# A nanobody against flavin reductase

The target is flavin reductase from Hyphomicrobiales: MAEDEHSGPSLPKPSADQFKTSMRHLAGAVCVVTTGEGDQRTGFTATSVTALSADGPTIMTALNRGSSSWRALERGRHFCINILSAEHQAVAQSFSGFGGAQGADRYEGARWWQMETGGLALEGALASFDCELEEAIIHRSHAIVIGLVRTIATFDANEPLLYWRGAYRHLKA

The starting nanobody, numbered sequentially rather than by an antibody scheme, is: DVQLQESGGGLVQAGGSLRLSCAASGSTGSIKMIGWWRQAPGKEREFVARITKDGDTSLADSVKGRFTISIDSAENTLALQMNRLKPEDTAVYYCFALINRPYWGQGTQVTVSS

Backbone model:
Amino acid sequence: MAEDEHSGPSLPKPSADQFKTSMRHLAGAVCVVTTGEGDQRTGFTATSVTALSADGPTIMTALNRGSSSWRALERGRHFCINILSAEHQAVAQSFSGFGGAQGADRYEGARWWQMETGGLALEGALASFDCELEEAIIHRSHAIVIGLVRTIATFDANEPLLYWRGAYRHLKA
Amino acid sequence: DVQLQESGGGLVQAGGSLRLSCAASGSTGSIKMIGWWRQAPGKEREFVARITKDGDTSLADSVKGRFTISIDSAENTLALQMNRLKPEDTAVYYCFALINRPYWGQGTQVTVSS
Repeated sequence: MAEDEHSGPSLPKPSADQFKTSMRHLAGAVCVVTTGEGDQRTGFTATSVTALSADGPTIMTALNRGSSSWRALERGRHFCINILSAEHQAVAQSFSGFGGAQGADRYEGARWWQMETGGLALEGALASFDCELEEAIIHRSHAIVIGLVRTIATFDANEPLLYWRGAYRHLKA
Repeated sequence: DVQLQESGGGLVQAGGSLRLSCAASGSTGSIKMIGWWRQAPGKEREFVARITKDGDTSLADSVKGRFTISIDSAENTLALQMNRLKPEDTAVYYCFALINRPYWGQGTQVTVSS
């Protein structure tokens, strides 16, 4: 007798597993988003970074609201988006929590400098975007954050770090 | 390429003043922004002050009202006037220029004693 509760509005939904498996085909540029202050600095690895508008300009990404990064970003109202080069895989792994790194420990092994809003830029990133938090849109477990870009620093490295089918990838030479 | 040379650092009593200068040489092209960062032992380089190519200035909250950033047209150098110095201002001060990428000077030590 556990059937027809869905006879009204619901249509079949794909399973979480089907969704996750299919999303692996979406190649993404790997970024590290930094936020927080001093000993409370933290951040996360993201492939959800995208330009939003050249008017502003504005850039956006999504993150889990349960994370220390969300708490630090919400409190400090600033963040820096760093587009990683092919040589930054260790940085990406550290900011994804690989090896147990948390908070400020994630920053070890690379060189950083503070941008004007207080966000930390990675030396050698393809580009770093110094952002003020302009808007956060809460959706279920996540927030979509929109950053108003104040400063851009660029390094003209030749190759990005990519993520595809569960692995870090590089462009062919 | 671009080279930045700082001068004017030193030892000063709390409440005193210092003036830092930075000369840029090489392929300076179109500098988008030039300014000062500082680094205390055990910390990251933190923002102090900068000027954009349009002449807009910005200073960190911790130094507003005490520090002034300017271009010295007679010397064609970037300057940082630091007044009412505090022990917390003790750091190596770096000149910074953003063209397409960041460029840093070698740094000059500022030490503020109580």

All structures and outcomes below are predictions from a computational model, plausible but not verified by experiment.

## CDR2 and the target's E116 loop

S58D, in the binder's CDR2, ranks worse than the starting design, which is the initial template (the best design so far, on which each variant is built). The serine only grazes E116, a loop residue of the target, and with aspartate the model cannot place the binder reliably. Repulsion between the two carboxylates is a likely cause.

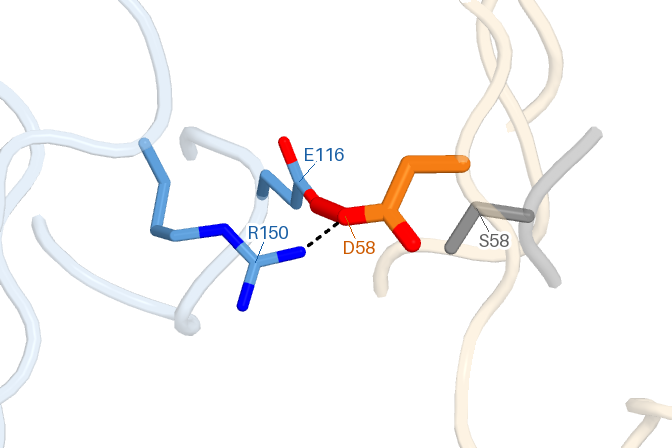
The S58D swap with target residues E116 and R150, showing the old side chain in gray, the new one in orange and the target's residues in blue. In every panel, a dashed line is a polar contact in that particular model; the text counts only contacts that most of the models share.

S58K ranks far better. Where serine hardly reaches the target's E116, lysine packs against it and donates a hydrogen bond to its backbone. The long, flexible chain and terminal amine apparently suit this loop well enough to outweigh a lost contact between binder P102 and target F155. This variant becomes the template.

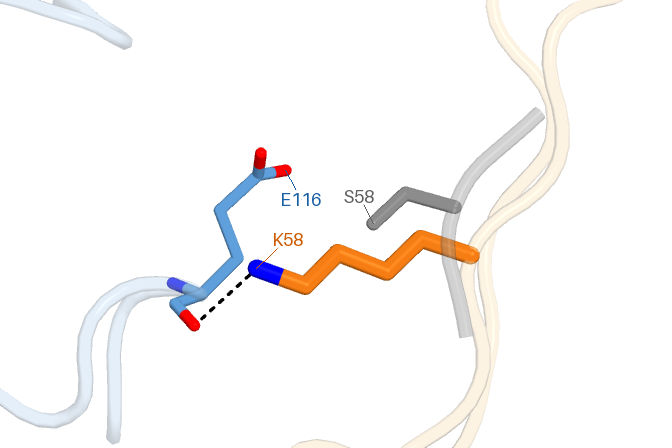
The S58K swap beside target E116.

## CDR3 and the target's strands

L98I, in CDR3, is predicted to destabilize the complex greatly. Both isomers pack on A153, in a target strand, but the contacts around them shift. Binder N100 loses its backbone hydrogen bond to target T154, and binder P102 trades target W113 for F155. A new contact between binder E46 and target Q114 does not compensate. Isoleucine branches closer to the backbone than leucine, which may push CDR3 out of alignment. The template keeps L98.

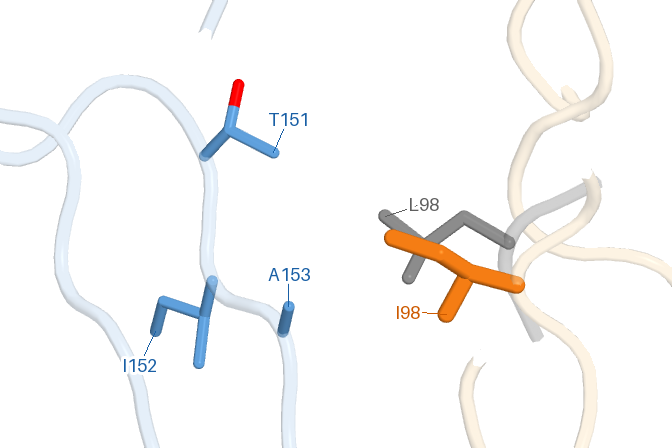
The L98I swap with target T151, I152 and A153.

With P102N, also in CDR3, the design ranks far worse. Proline rests against the target's strand residue W113, whereas the asparagine variant has no dependable binding pose. The swap removes both a nonpolar ring and a restraint on the loop's backbone, and either loss could matter.

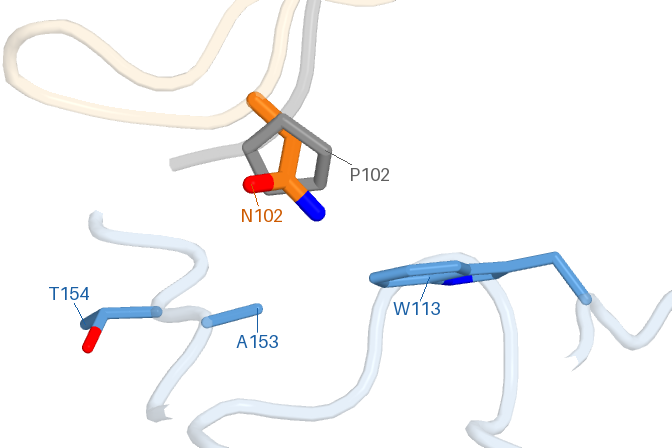
The P102N variant laid onto the template's pose, with target W113, A153 and T154.

## Side-chain shape beside E116 and W113

K58Y is expected to reduce affinity sharply. The template's lysine packs on target E116 and bonds to its backbone, but tyrosine leaves the binder's placement uncertain. Although tyrosine can also donate a hydrogen bond, its rigid, uncharged ring probably cannot follow the lysine's path.

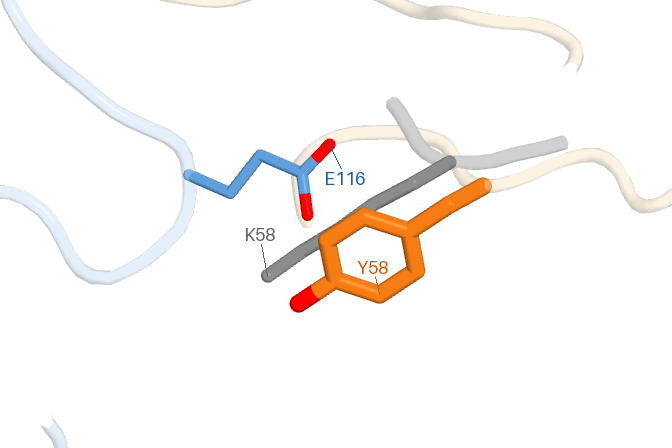
The K58Y swap next to target E116.

P102L ranks far below the template. Leucine could in principle replace proline's nonpolar contact with target W113, yet no convincing complex emerges. Hydrophobicity alone therefore seems insufficient, which points to proline's compact shape or its hold on the backbone.

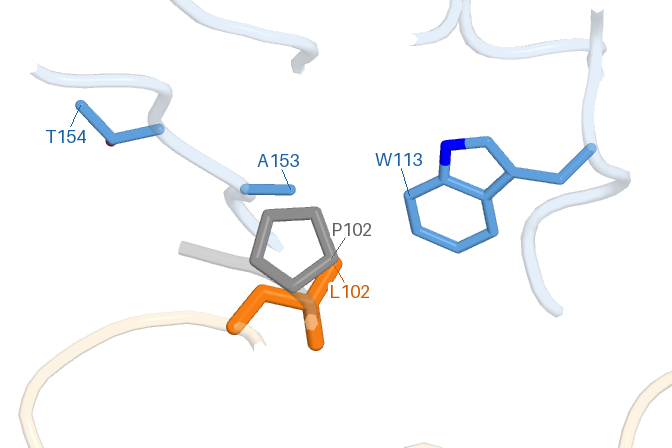
The P102L variant superimposed on the template's pose, with target W113, A153 and T154.

K58R is predicted to destabilize the complex substantially. Arginine still packs on target E116 and forms a salt bridge with it, but gives up lysine's hydrogen bond to the backbone and comes near the like-charged target R150. Elsewhere, binder R45 loses its packing on target W113, while binder P102 regains target F155. A positive charge is evidently not enough at this position, and lysine stays.

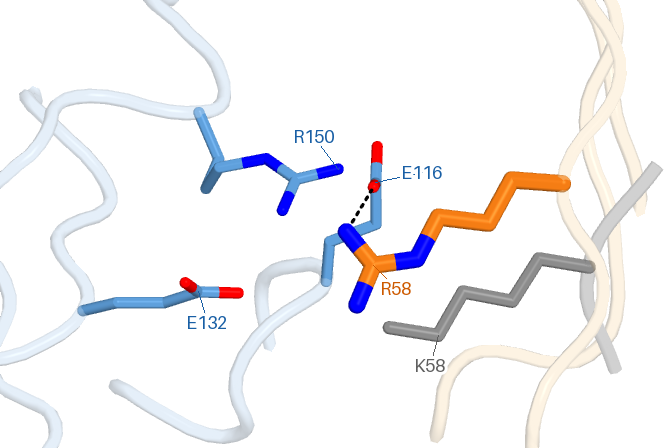
The K58R swap with target E116, E132 and R150.

P102Y also ranks far worse. An aromatic ring might seem a natural partner for target W113, but exchanging the proline that packs there for tyrosine leaves the pose unresolved. Polar, aliphatic and aromatic replacements all fare poorly, suggesting that proline's own geometry is what counts.

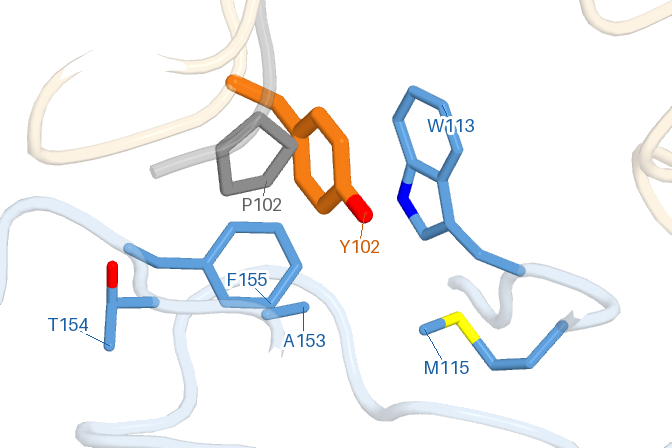
The P102Y swap with target W113, M115, A153, T154 and F155.

## Charged residues of CDR2

For R50F, the expected result is a large reduction in affinity. Binder R50 forms a salt bridge with target E116, and with phenylalanine in its place the model finds no trustworthy arrangement. The swap presumably deprives the carboxylate of its partner and offers it a nonpolar ring instead.

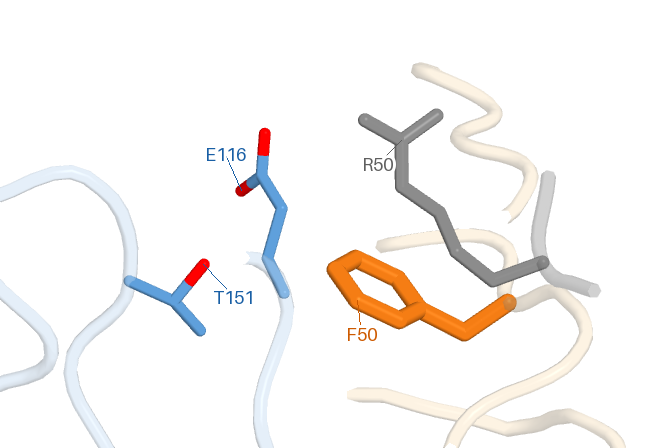
The R50F swap with target E116 and T151.

D56S ranks better and is carried into the template. Neither aspartate nor serine makes lasting contact with the target, so the contacts do not explain the gain. Removing a negative charge from the CDR that faces target E116 may help at a distance, but this is conjecture.

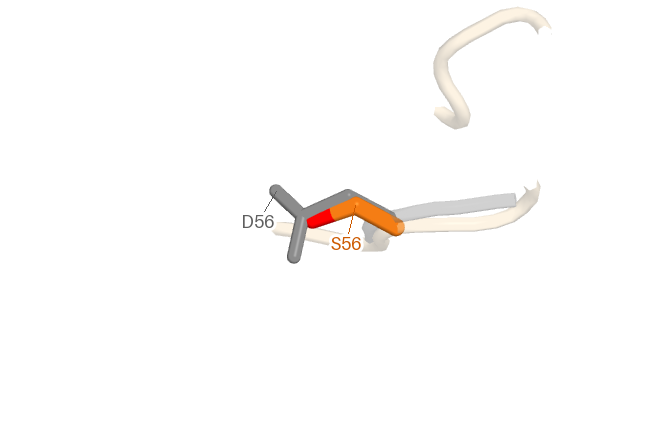
The D56S swap, with no target residue near enough to be drawn.

K58R, now on the template carrying S56, again ranks far worse. As before, arginine packs on target E116 and forms a salt bridge in place of lysine's bond to the backbone. This time there is no close approach to target R150, so that repulsion is unlikely to be the whole explanation. The common feature is the missing backbone hydrogen bond, which lysine's small amine appears better shaped to make.

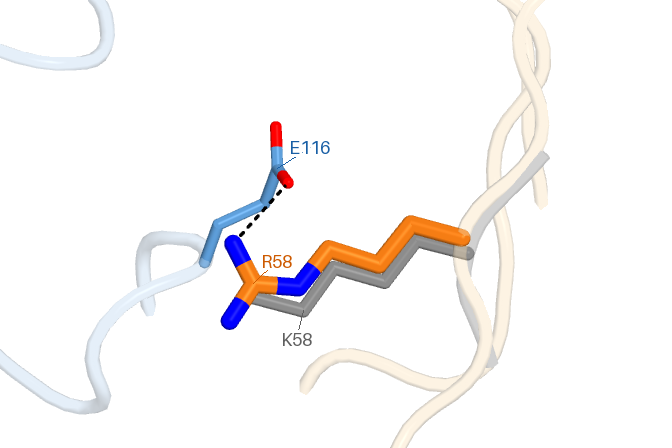
The K58R swap in the S56 background, beside target E116.

## The surface around W113, T151 and A153

F96Q, at the base of CDR3, is predicted to destabilize the complex severely. Phenylalanine packs on target W113, while glutamine only brushes it, and added packing between binder F47 and target Q114 does not make up the difference. A polar amide is probably a poor cover for the broad tryptophan ring.

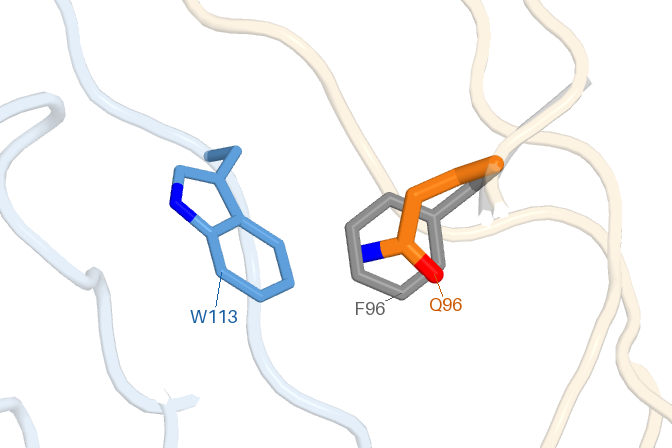
The F96Q swap against target W113.

L98W is expected to reduce affinity greatly. Leucine fits against target A153, but the tryptophan variant cannot be positioned with confidence. The indole may be too large for the space. Together with the isoleucine result, this suggests a site sensitive to both size and branching.

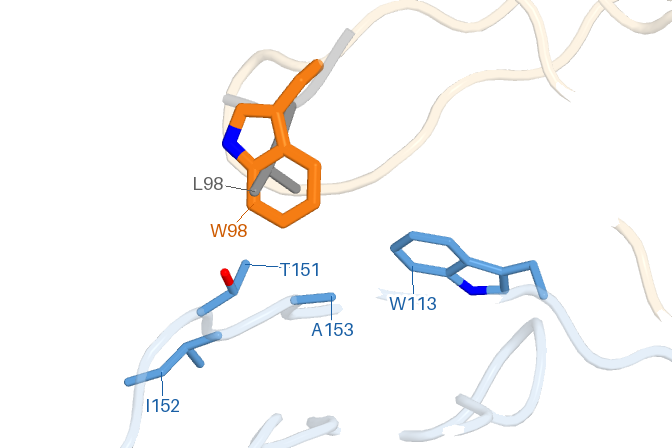
The L98W swap with target W113, T151, I152 and A153.

The double swap L98P/P102M ranks far worse. In the template, binder L98 packs on target A153, and binder P102 on both W113 and A153. With the two replaced, no reliable pose remains. Removing one proline and adding another could reshape CDR3, though the effects of the two swaps cannot be separated.

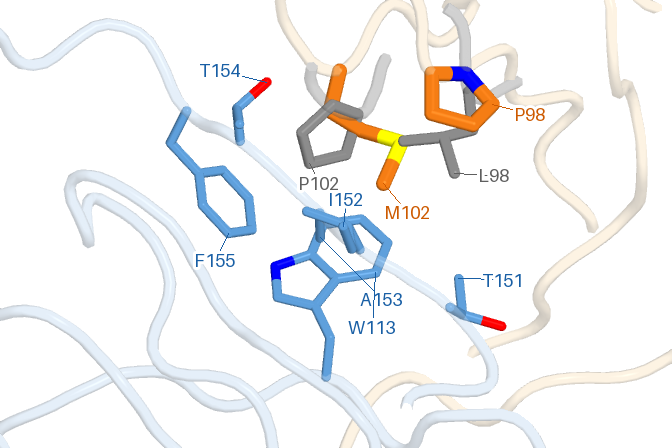
The L98P/P102M swaps with target W113, T151, I152, A153, T154 and F155.

M33I/F96M is predicted to stabilize the complex, and both swaps enter the template. In CDR1, isoleucine makes only glancing contact with the target's strand residue T151, as methionine does at that position. In CDR3, M96 preserves phenylalanine's packing on target W113. These essentially unchanged contacts do not account for the gain, and neither swap can be credited alone. The variant does suggest that position 96 need not be aromatic, provided it is nonpolar and reaches the tryptophan.

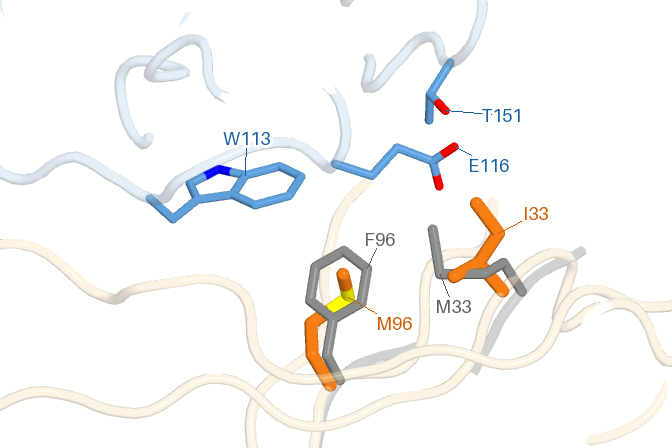
The M33I/F96M swaps with target W113, E116 and T151.

## The resulting complex

The best design overall carries M33I/D56S/S58K/F96M. It ranks far better than the starting nanobody, and its interface is predicted with confidence.

Its sequence is: DVQLQESGGGLVQAGGSLRLSCAASGSTGSIKIIGWWRQAPGKEREFVARITKDGSTKLADSVKGRFTISIDSAENTLALQMNRLKPEDTAVYYCMALINRPYWGQGTQVTVSS

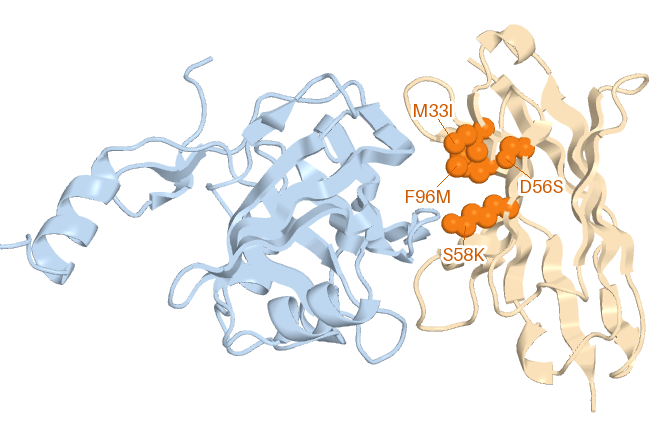
The whole final complex, with the target in pale blue, the binder in pale orange and the side chains that differ from the start as orange spheres.

## What the target asks of a binder

The predictions favor close packing around target W113, supplied by binder W37, R45, M96, P102 and W104. Position 96 accepts a sizeable nonpolar side chain, either phenylalanine or methionine, while position 102 prefers proline to every replacement tried. Nearby, leucine at binder position 98 suits target A153. The backbones of binder N100 and R101 hydrogen-bond to target T154, and R101 packs on target F155.

At target E116, the model favors arginine at binder position 50 for a salt bridge and lysine at position 58 for packing and a hydrogen bond to the backbone. Serine is preferred to aspartate at position 56, for reasons that remain unclear. The framework also contributes, although it is not varied here: binder W37, R45 and F47 hydrogen-bond with target Q114, and binder E44 pairs with target R41 while packing on W112 and L120.

The predictions disfavor aspartate, tyrosine or arginine at binder position 58, phenylalanine at 50, glutamine at 96, isoleucine or tryptophan at 98, and loss of the proline at 102. Even the conservative swaps K58R and L98I rank far worse, so the favored side chains are those that match this target in shape as well as in charge or hydrophobicity.